Review of a nanobody design against a Bacillota glutaredoxin

Target, a glutaredoxin from Bacillota (possibly a single domain of the protein): MEKLTLYVGTTCPFCKKVESFMEDKGIDSVEIKNIDEDKEAREYLIEKGGKKQVPCLFIGDKPLYESLDIIKYLKENVA

Starting nanobody, numbered sequentially along the chain: EVQVVESGGGLVQPGGSLRLSCAASGFTQPFSERSLGWYRQAPGNQHERVAIITRSDETQYPDSVKGRFTISRDNAKNTGYLQMNSLKSEDTAVYYCATKGLDEGGTFRRYWGQGTQVTVSS

This is the structural model for those sequences.
């Protein structure tokens, strides 16, 4: 299974929606990086994701934006 | 001050049972709003989750312990439990309790205990 990394922000309601879904489903295999606390994570998101927007799920090195699309991916492939 | 403390570990013979406890304190949100997980790590190995109980009281177990281990909790006492039956030598490890939920600052955070040793040996 490809490595999953979720990029989030501290004051980010859509990020909380994704994180809450993961909590409700017992998903703990997704690494969390907070771009407001981690400069390297922020720079990686901008460079490889193409924009400073959260939440963003990296499936390996491929970004997936939009909280509902991320939740659908996690529901179908991880939960 | 947030604290998570495990207890109940010890030495037991193969086929025996132990019950671990996880006492959580210092959280501002109700314990029922948090998930609780049990993890174990033997020397030289990566940690393994052996049980989780979600905020909706759903439980999950890996095949290695399914049918032998049972997670539960008492939300009024802020305490979780792991009943371990039919113990095998490969269950020997340090067992950690962790609880995760939304902190007052709006961040989901997992808090770990210091661990309790379980040794299964004849």
């Amino acid at each position: 299974m490809e490595k999953l990394t979720l990029y989030v922000g501290t004051t980010c309601p859509f990020c909380k929606k994704v994180e809450s879904f993961m909590e409700d489903k017992g998903i703990d295999s997704v690494e969390i990086k907070n771009i407001d606390e981690d400069k390297e994570a922020r720079e990686y998101l901008i460079e490889k994701g193409g924009k400073k927007q959260v939440p963003c799920l990296f499936i390996g090195d491929k970004p997936l934006y939009e909280s509902l699309d991320i939740i659908k991916y996690l529901k179908e492939n991880v939960a | 001050e947030v604290q998570v403390v495990e207890s109940g570990g010890g030495l037991v013979q193969p086929g025996g049972s132990l019950r671990l406890s996880c006492a959580a304190s210092g959280f501002t949100q109700p314990f029922s709003e948090r998930s609780l997980g049990w993890y174990r790590q033997a020397p030289g190995n990566q940690h393994e989750r052996v049980a989780i109980i979600t905020r909706s009281d759903e439980t999950q177990y890996p095949d290695s312990v399914k049918g032998r281990f049972t997670i539960s909790r008492d939300n009024a006492k802020n305490t979780g439990y792991l009943q371990m039956n039919s113990l095998k030598s490969e269950d020997t490890a340090v067992y950690y309790c962790a609880t995760k939920g939304l902190d007052e600052g709006g961040t989901f955070r997992r808090y770990w205990g210091q661990g309790t040793q379980v040794t299964v040996s004849s």

All structures and binding effects described here are computational predictions, not experimental measurements.

1. Lys100Arg, in CDR3, is predicted to be neutral for binding relative to the starting design. The lysine rests against target Glu23, and the arginine keeps that contact and adds a salt bridge. Elsewhere, binder Ile52 meets target Gly26 and binder Arg109 pairs with target Glu37. The contacts do not explain why these additions bring no benefit, and the starting design remains the current lead.

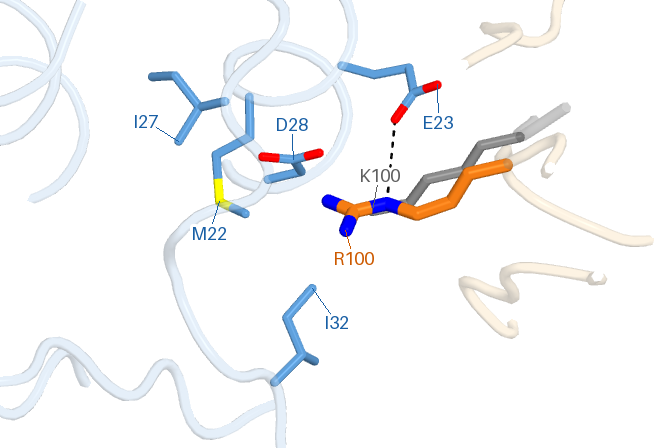
Lys100Arg, with the old side chain in gray, the new one in orange, and target Met22, Glu23, Ile27, Asp28 and Ile32 in blue. Here and below, any dashes link polar atoms that lie close in one sampled model; the discussion ignores those that don't recur across predictions.

2. Ser35Asn in CDR1 likely makes a better binder than the current lead. Serine hydrogen-bonds to the side chain of target Glu23, while asparagine bonds to its backbone too, plausibly because the amide reaches farther than the hydroxyl. Binder Ile52 also settles against target Gly26, and binder Arg110 forms a salt bridge with target Asp28. Asn35 is carried forward.

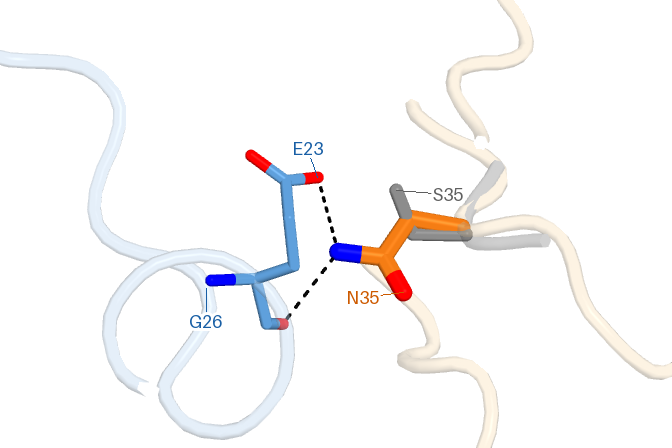
Ser35Asn beside target Glu23 and Gly26.

3. With Asn35His in CDR1 and Gly106Asp in CDR3, the binder is predicted to fall far short of the current lead. In the lead, Asn35 hydrogen-bonds to target Glu23, and Gly106 only grazes target Thr10 and Lys16. The variant cannot be placed reliably on the target. A ring may fit poorly at position 35, or the loop may need glycine's flexibility, but the two effects cannot be separated. Neither substitution is kept.

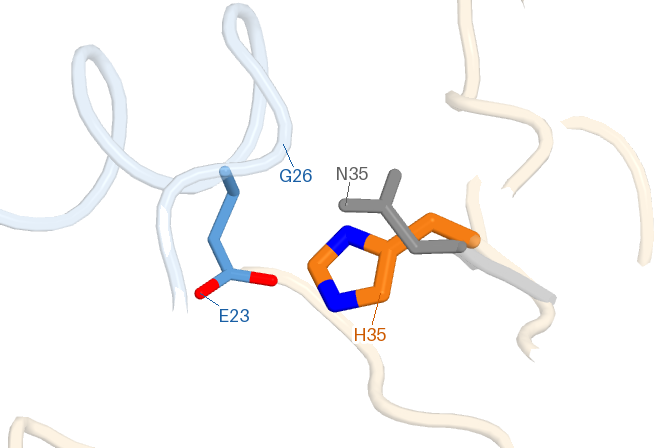
Asn35His laid onto the earlier design's pose, with target Glu23 and Gly26.

4. What Glu58Asp in CDR2 and Arg110Lys in CDR3 do, basically, is leave predicted binding as it was. Glu58 only brushes target Asp24, and the shorter aspartate makes no lasting contact. Lys110 preserves the arginine's salt bridge to target Asp28, which suggests that either positive side chain can serve here. The current lead is unchanged.

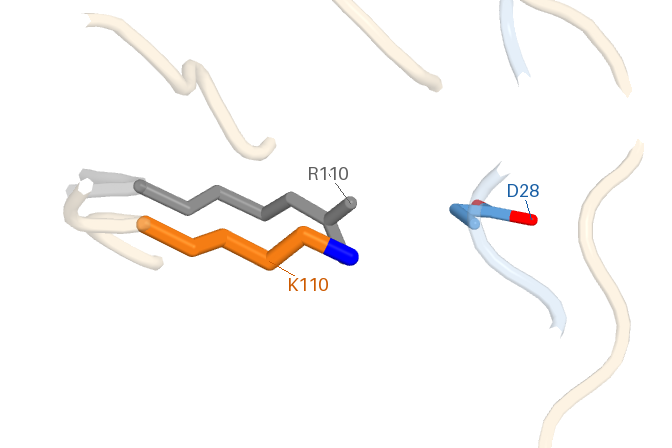
Arg110Lys next to target Asp28.

5. The variant with Ile52Ser and Arg55Asn, both in CDR2, has sharply decreased predicted affinity. In the current lead, Ile52 lies against target Gly26 and Arg55 forms a salt bridge with target Asp24. No trustworthy bound arrangement emerges for the variant. Losing a nonpolar surface and losing a complementary charge are both plausible costs, and the pair is dropped.

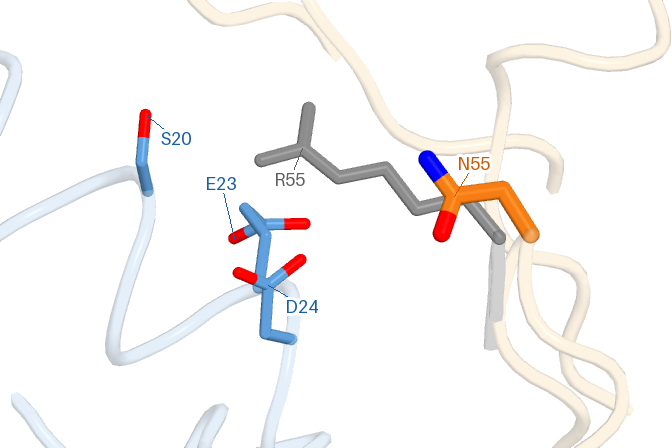
Arg55Asn overlaid on the earlier design's pose, near target Ser20, Glu23 and Asp24.

6. Should Lys100Arg and Thr107Ile be made together in CDR3, recognition of the target is expected to improve greatly. Lys100 in the current lead touches target Glu23 and forms a salt bridge with it; arginine keeps the bridge and adds a hydrogen bond to the backbone of target Ile27. Thr107 has no consistent partner, whereas isoleucine lies against target Asn34 and Glu37. Binder Asn35, Tyr39 and Phe108 gain close contact with target Glu23, Asp28 and Ile32, respectively, although Asn35 loses its bond to the Glu23 side chain and binder Arg110 loses its salt bridge. Since Lys100Arg was neutral in the starting design, Ile107 probably matters, but it may depend on the arginine. Both substitutions enter the current lead.

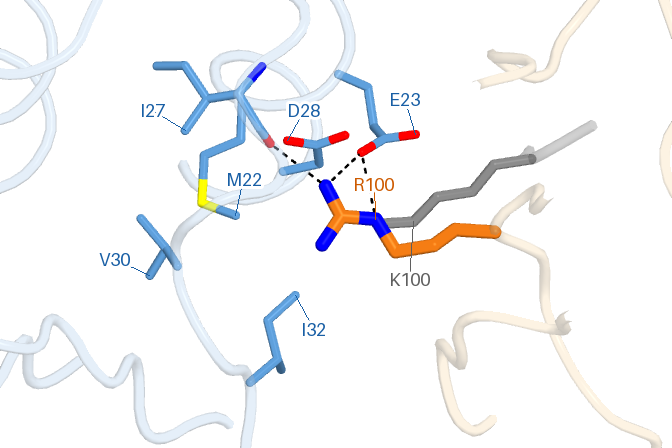
Lys100Arg among target Met22, Glu23, Ile27, Asp28, Val30 and Ile32.

7. Ile52Leu in CDR2 with Phe108Tyr in CDR3 is predicted to be strongly detrimental to binding relative to the current lead. Ile52 covers target Gly26, and Phe108 sits against target Glu19, Glu23 and Ile32. The variant's position on the target is too uncertain to assign new contacts. Both changes look conservative, but either the shifted branch or the added hydroxyl could spoil a close fit. Neither is kept.

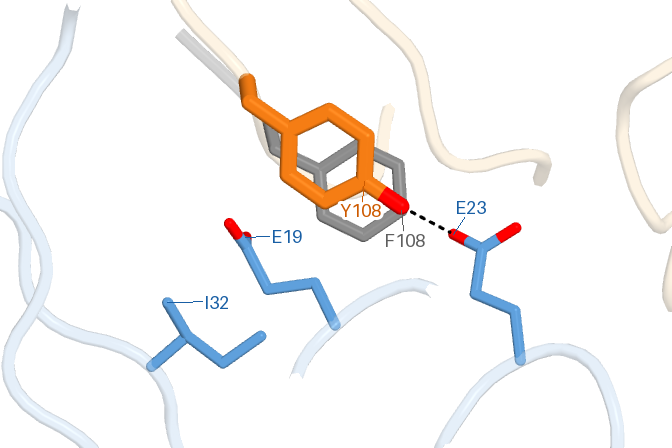
Phe108Tyr with target Glu19, Glu23 and Ile32.

8. Phe108Met and Arg109His, neighbors in CDR3, likely make a much poorer binder than the current lead. They replace the ring that touches target Glu19, Glu23 and Ile32 and the arginine that pairs with target Glu37, and no dependable complex is obtained. Histidine, shorter and mostly uncharged, would struggle to maintain that salt bridge, though methionine may share the responsibility. The lead stands.

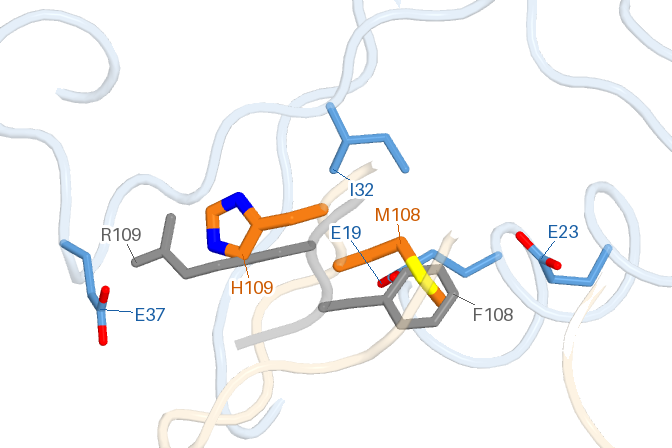
Phe108Met and Arg109His near target Glu19, Glu23, Ile32 and Glu37.

9. With Glu58Asp in CDR2 and Phe108Leu in CDR3, the binder is predicted to match the current lead. Neither acid at position 58 engages the target consistently. Leu108 keeps the phenylalanine's contact with target Glu19 but gives up Glu23 and Ile32, while the backbone of binder Gly106 gains a hydrogen bond to target Lys16. That bond may offset the reduced packing. The variant is not adopted.

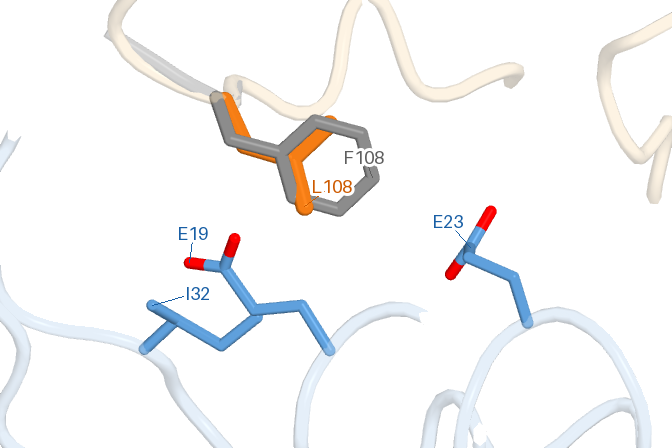
Phe108Leu beside target Glu19, Glu23 and Ile32.

10. What Arg55Tyr in CDR2 and Phe108Leu in CDR3 do is greatly reduce predicted binding. In the current lead, Arg55 hydrogen-bonds to target Ser20 and pairs with target Asp24, while Phe108 touches target Glu19, Glu23 and Ile32. The variant has no well-defined binding mode. Because Leu108 is tolerated in variant 9, the likelier cause is tyrosine's inability to supply the arginine's charge. The pair is discarded.

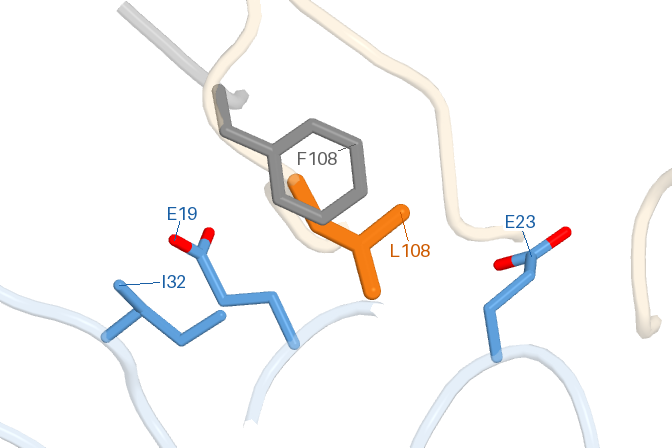
Phe108Leu shown with target Glu19, Glu23 and Ile32.

11. The Arg110Trp variant, altered in CDR3, has far lower computed affinity than the current lead. Arginine lies against target Asp28 and hydrogen-bonds to its backbone; tryptophan stays in contact but loses the bond. Binder Ile107 and Phe108 also lose touch with target Asn34 and Ile32, respectively, although the binder's Gly106 backbone gains a bond to target Lys16. The bulky, uncharged ring may displace the loop as well as remove a favorable charge. Arg110 stays.

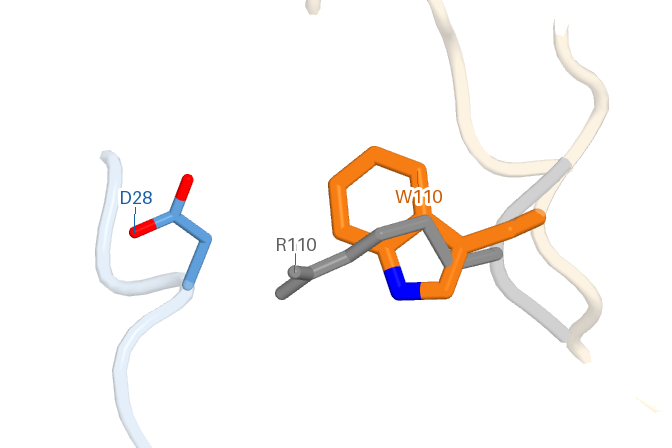
Arg110Trp next to target Asp28.

12. Should Phe108Leu be made alone in CDR3, recognition of the target is expected to continue unaltered. Of the ring's partners, target Glu19, Glu23 and Ile32, leucine again retains only Glu19. The binder's Gly106 backbone bonds to target Lys16, and binder Arg100 gains packing against target Glu23 as binder Asn35 loses it. An aromatic ring thus appears dispensable here, but the current lead is unchanged.

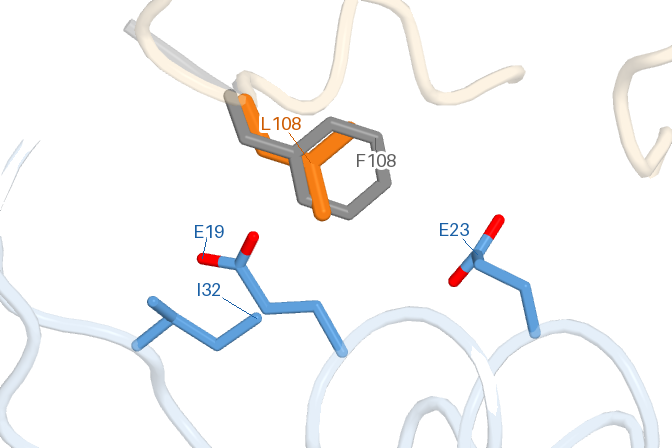
Phe108Leu near target Glu19, Glu23 and Ile32.

13. Gln60Tyr in CDR2 with Arg100Ile in CDR3 is predicted to be highly detrimental to binding relative to the current lead. Gln60 hydrogen-bonds to the backbone of target Lys25, and Arg100 links target Glu23 with the backbone of target Ile27. The variant cannot be positioned with any certainty. An isoleucine side chain can make neither of the arginine's polar interactions, though the larger ring at position 60 may also interfere. Neither is carried forward.

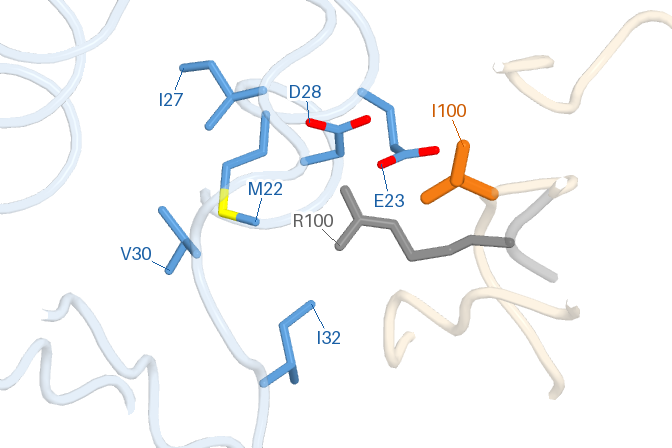
Arg100Ile laid onto the earlier design's pose, among target residues including Glu23, Ile27 and Asp28.

14. Arg100Gln and Ile107Ser, both in CDR3, likely make a far poorer binder than the current lead. Glutamine loses the salt bridge to target Glu23 and the bond to the target's Ile27 backbone, and merely skims those residues and Asp28. Serine trades packing against target Asn34 and Glu37 for a hydrogen bond to Glu37. Binder Arg55 picks up packing and a salt bridge with target Glu23, apparently too little to compensate. Either loss could dominate, and the lead stands.

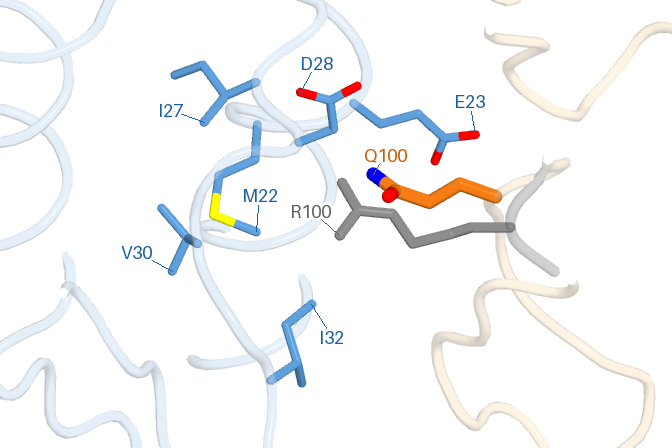
Arg100Gln with target Met22, Glu23, Ile27, Asp28, Val30 and Ile32.

15. With Ser56Lys in CDR2 and Phe108Leu in CDR3, the binder is predicted to outperform the current lead. Ser56 makes no persistent contact, whereas lysine reaches target Asp24 and rests against it. Its charge may suit that acid, although no salt bridge is seen. Leu108 keeps contact with target Glu19 and Glu23 but not Ile32, and the binder's Gly106 backbone bonds to target Lys16. Since Phe108Leu alone is neutral in the same lead, the gain points to Lys56, at least alongside leucine. Both are carried forward.

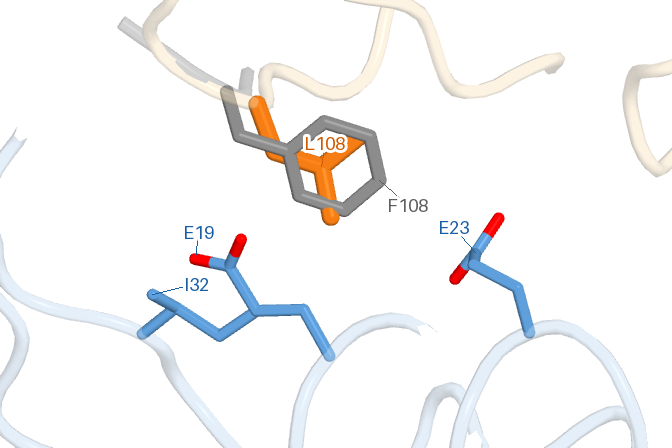
Phe108Leu alongside target Glu19, Glu23 and Ile32.

16. What Ile107Leu does in CDR3 is cut predicted binding severely. Isoleucine touches target Asn34 and Glu37, but leucine reaches only Asn34, and binder Arg100 loses its hydrogen bond to the backbone of target Ile27. As the two side chains are isomers, shape probably matters more than hydrophobicity: branching next to the backbone may help hold the loop in place. Ile107 stays.

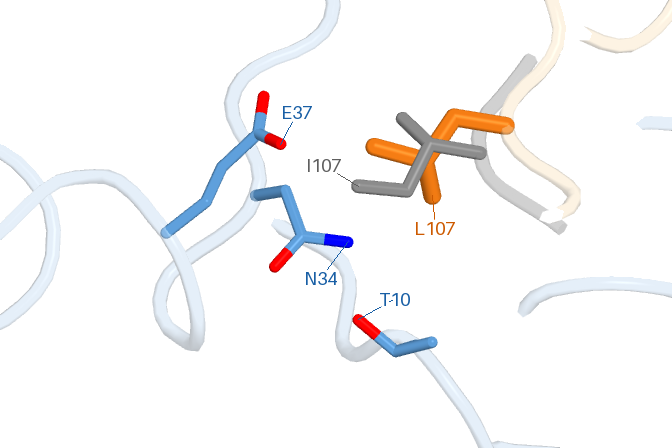
Ile107Leu beside target Thr10, Asn34 and Glu37.

17. The variant with Asn35Arg in CDR1 and Arg100Glu in CDR3 has greatly decreased predicted affinity. In the current lead, Asn35 bonds to the backbone of target Glu23, and Arg100 engages target Glu23, Ile27 and Asp28. The variant yields no credible bound structure. Glutamate would plausibly be repelled by the target's acids, and arginine may be too long for position 35, but their shares are unknown. Neither is kept.

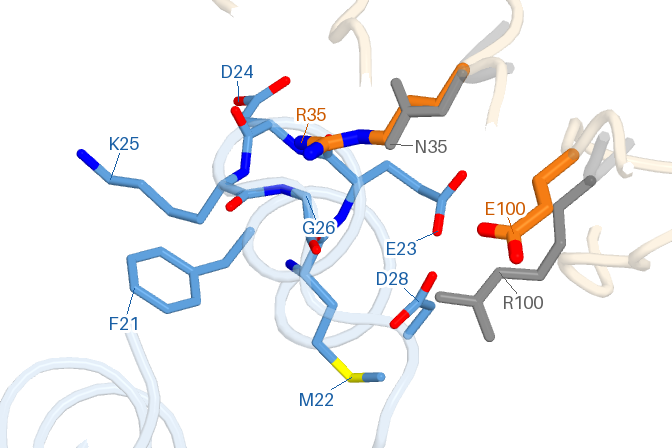
Arg100Glu and Asn35Arg overlaid on the earlier design's pose, with target Phe21 through Gly26 and Asp28.

18. Should Thr28Pro be made in the binder's CDR1, recognition of the target is expected to stay about the same. Neither threonine nor proline makes sustained contact with the target, and the loop seems to tolerate the more constrained backbone. The substitution is not adopted.

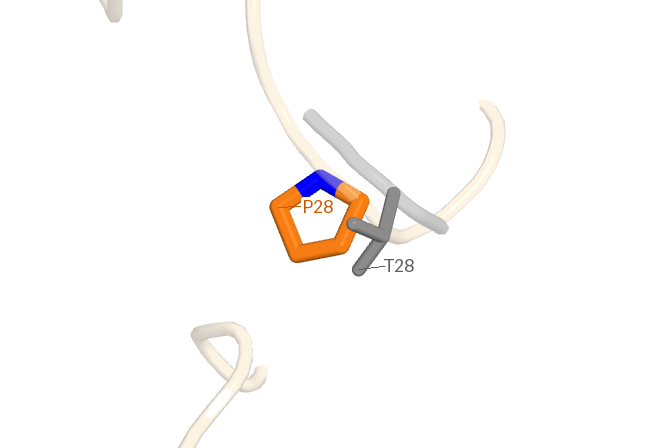
Thr28Pro in the binder, with no target residue close enough to be drawn.

The best design overall is variant 15, which carries Ser35Asn, Ser56Lys, Lys100Arg, Thr107Ile and Phe108Leu. It is predicted to bind far better than the starting nanobody, with moderate confidence in the modelled interface.

Final sequence: EVQVVESGGGLVQPGGSLRLSCAASGFTQPFSERNLGWYRQAPGNQHERVAIITRKDETQYPDSVKGRFTISRDNAKNTGYLQMNSLKSEDTAVYYCATRGLDEGGILRRYWGQGTQVTVSS

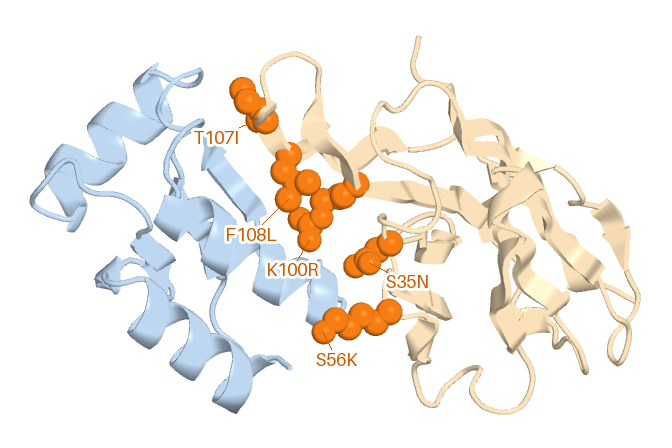
The final complex, with the target in pale blue, the binder in pale orange and the side chains that differ from the start as orange spheres.

The predictions favor a binder that meets the target's acidic Glu23, Asp24, Asp28 and Glu37 with positive side chains and hydrogen-bonds to the nearby backbone. At target Glu23, they favor asparagine at binder position 35 to bond to the backbone, and arginine at 100 to form a salt bridge while reaching target Ile27. At target Asp24, they favor binder Arg55 and Lys56. Binder Arg109 pairs with target Glu37, and binder Arg110 meets target Asp28, where lysine also serves in an earlier lead. Framework Tyr39 and Arg49 engage target Asp28 too but are never varied. Binder Ile52 and Gln60 contact target Gly26 and Lys25, respectively, though their individual importance is not isolated.

In CDR3, the predictions also favor a close nonpolar fit, with isoleucine rather than leucine at 107 and either leucine or phenylalanine at 108. The changes tried at binder positions 28 and 58 appear to matter little. The clearest substitutions to avoid are Ile107Leu and Arg110Trp, each predicted to be very costly alone. Paired substitutions also argue, less directly, against removing the positive charge at 55, 100 or 109, putting histidine or arginine at 35, or replacing Ile52.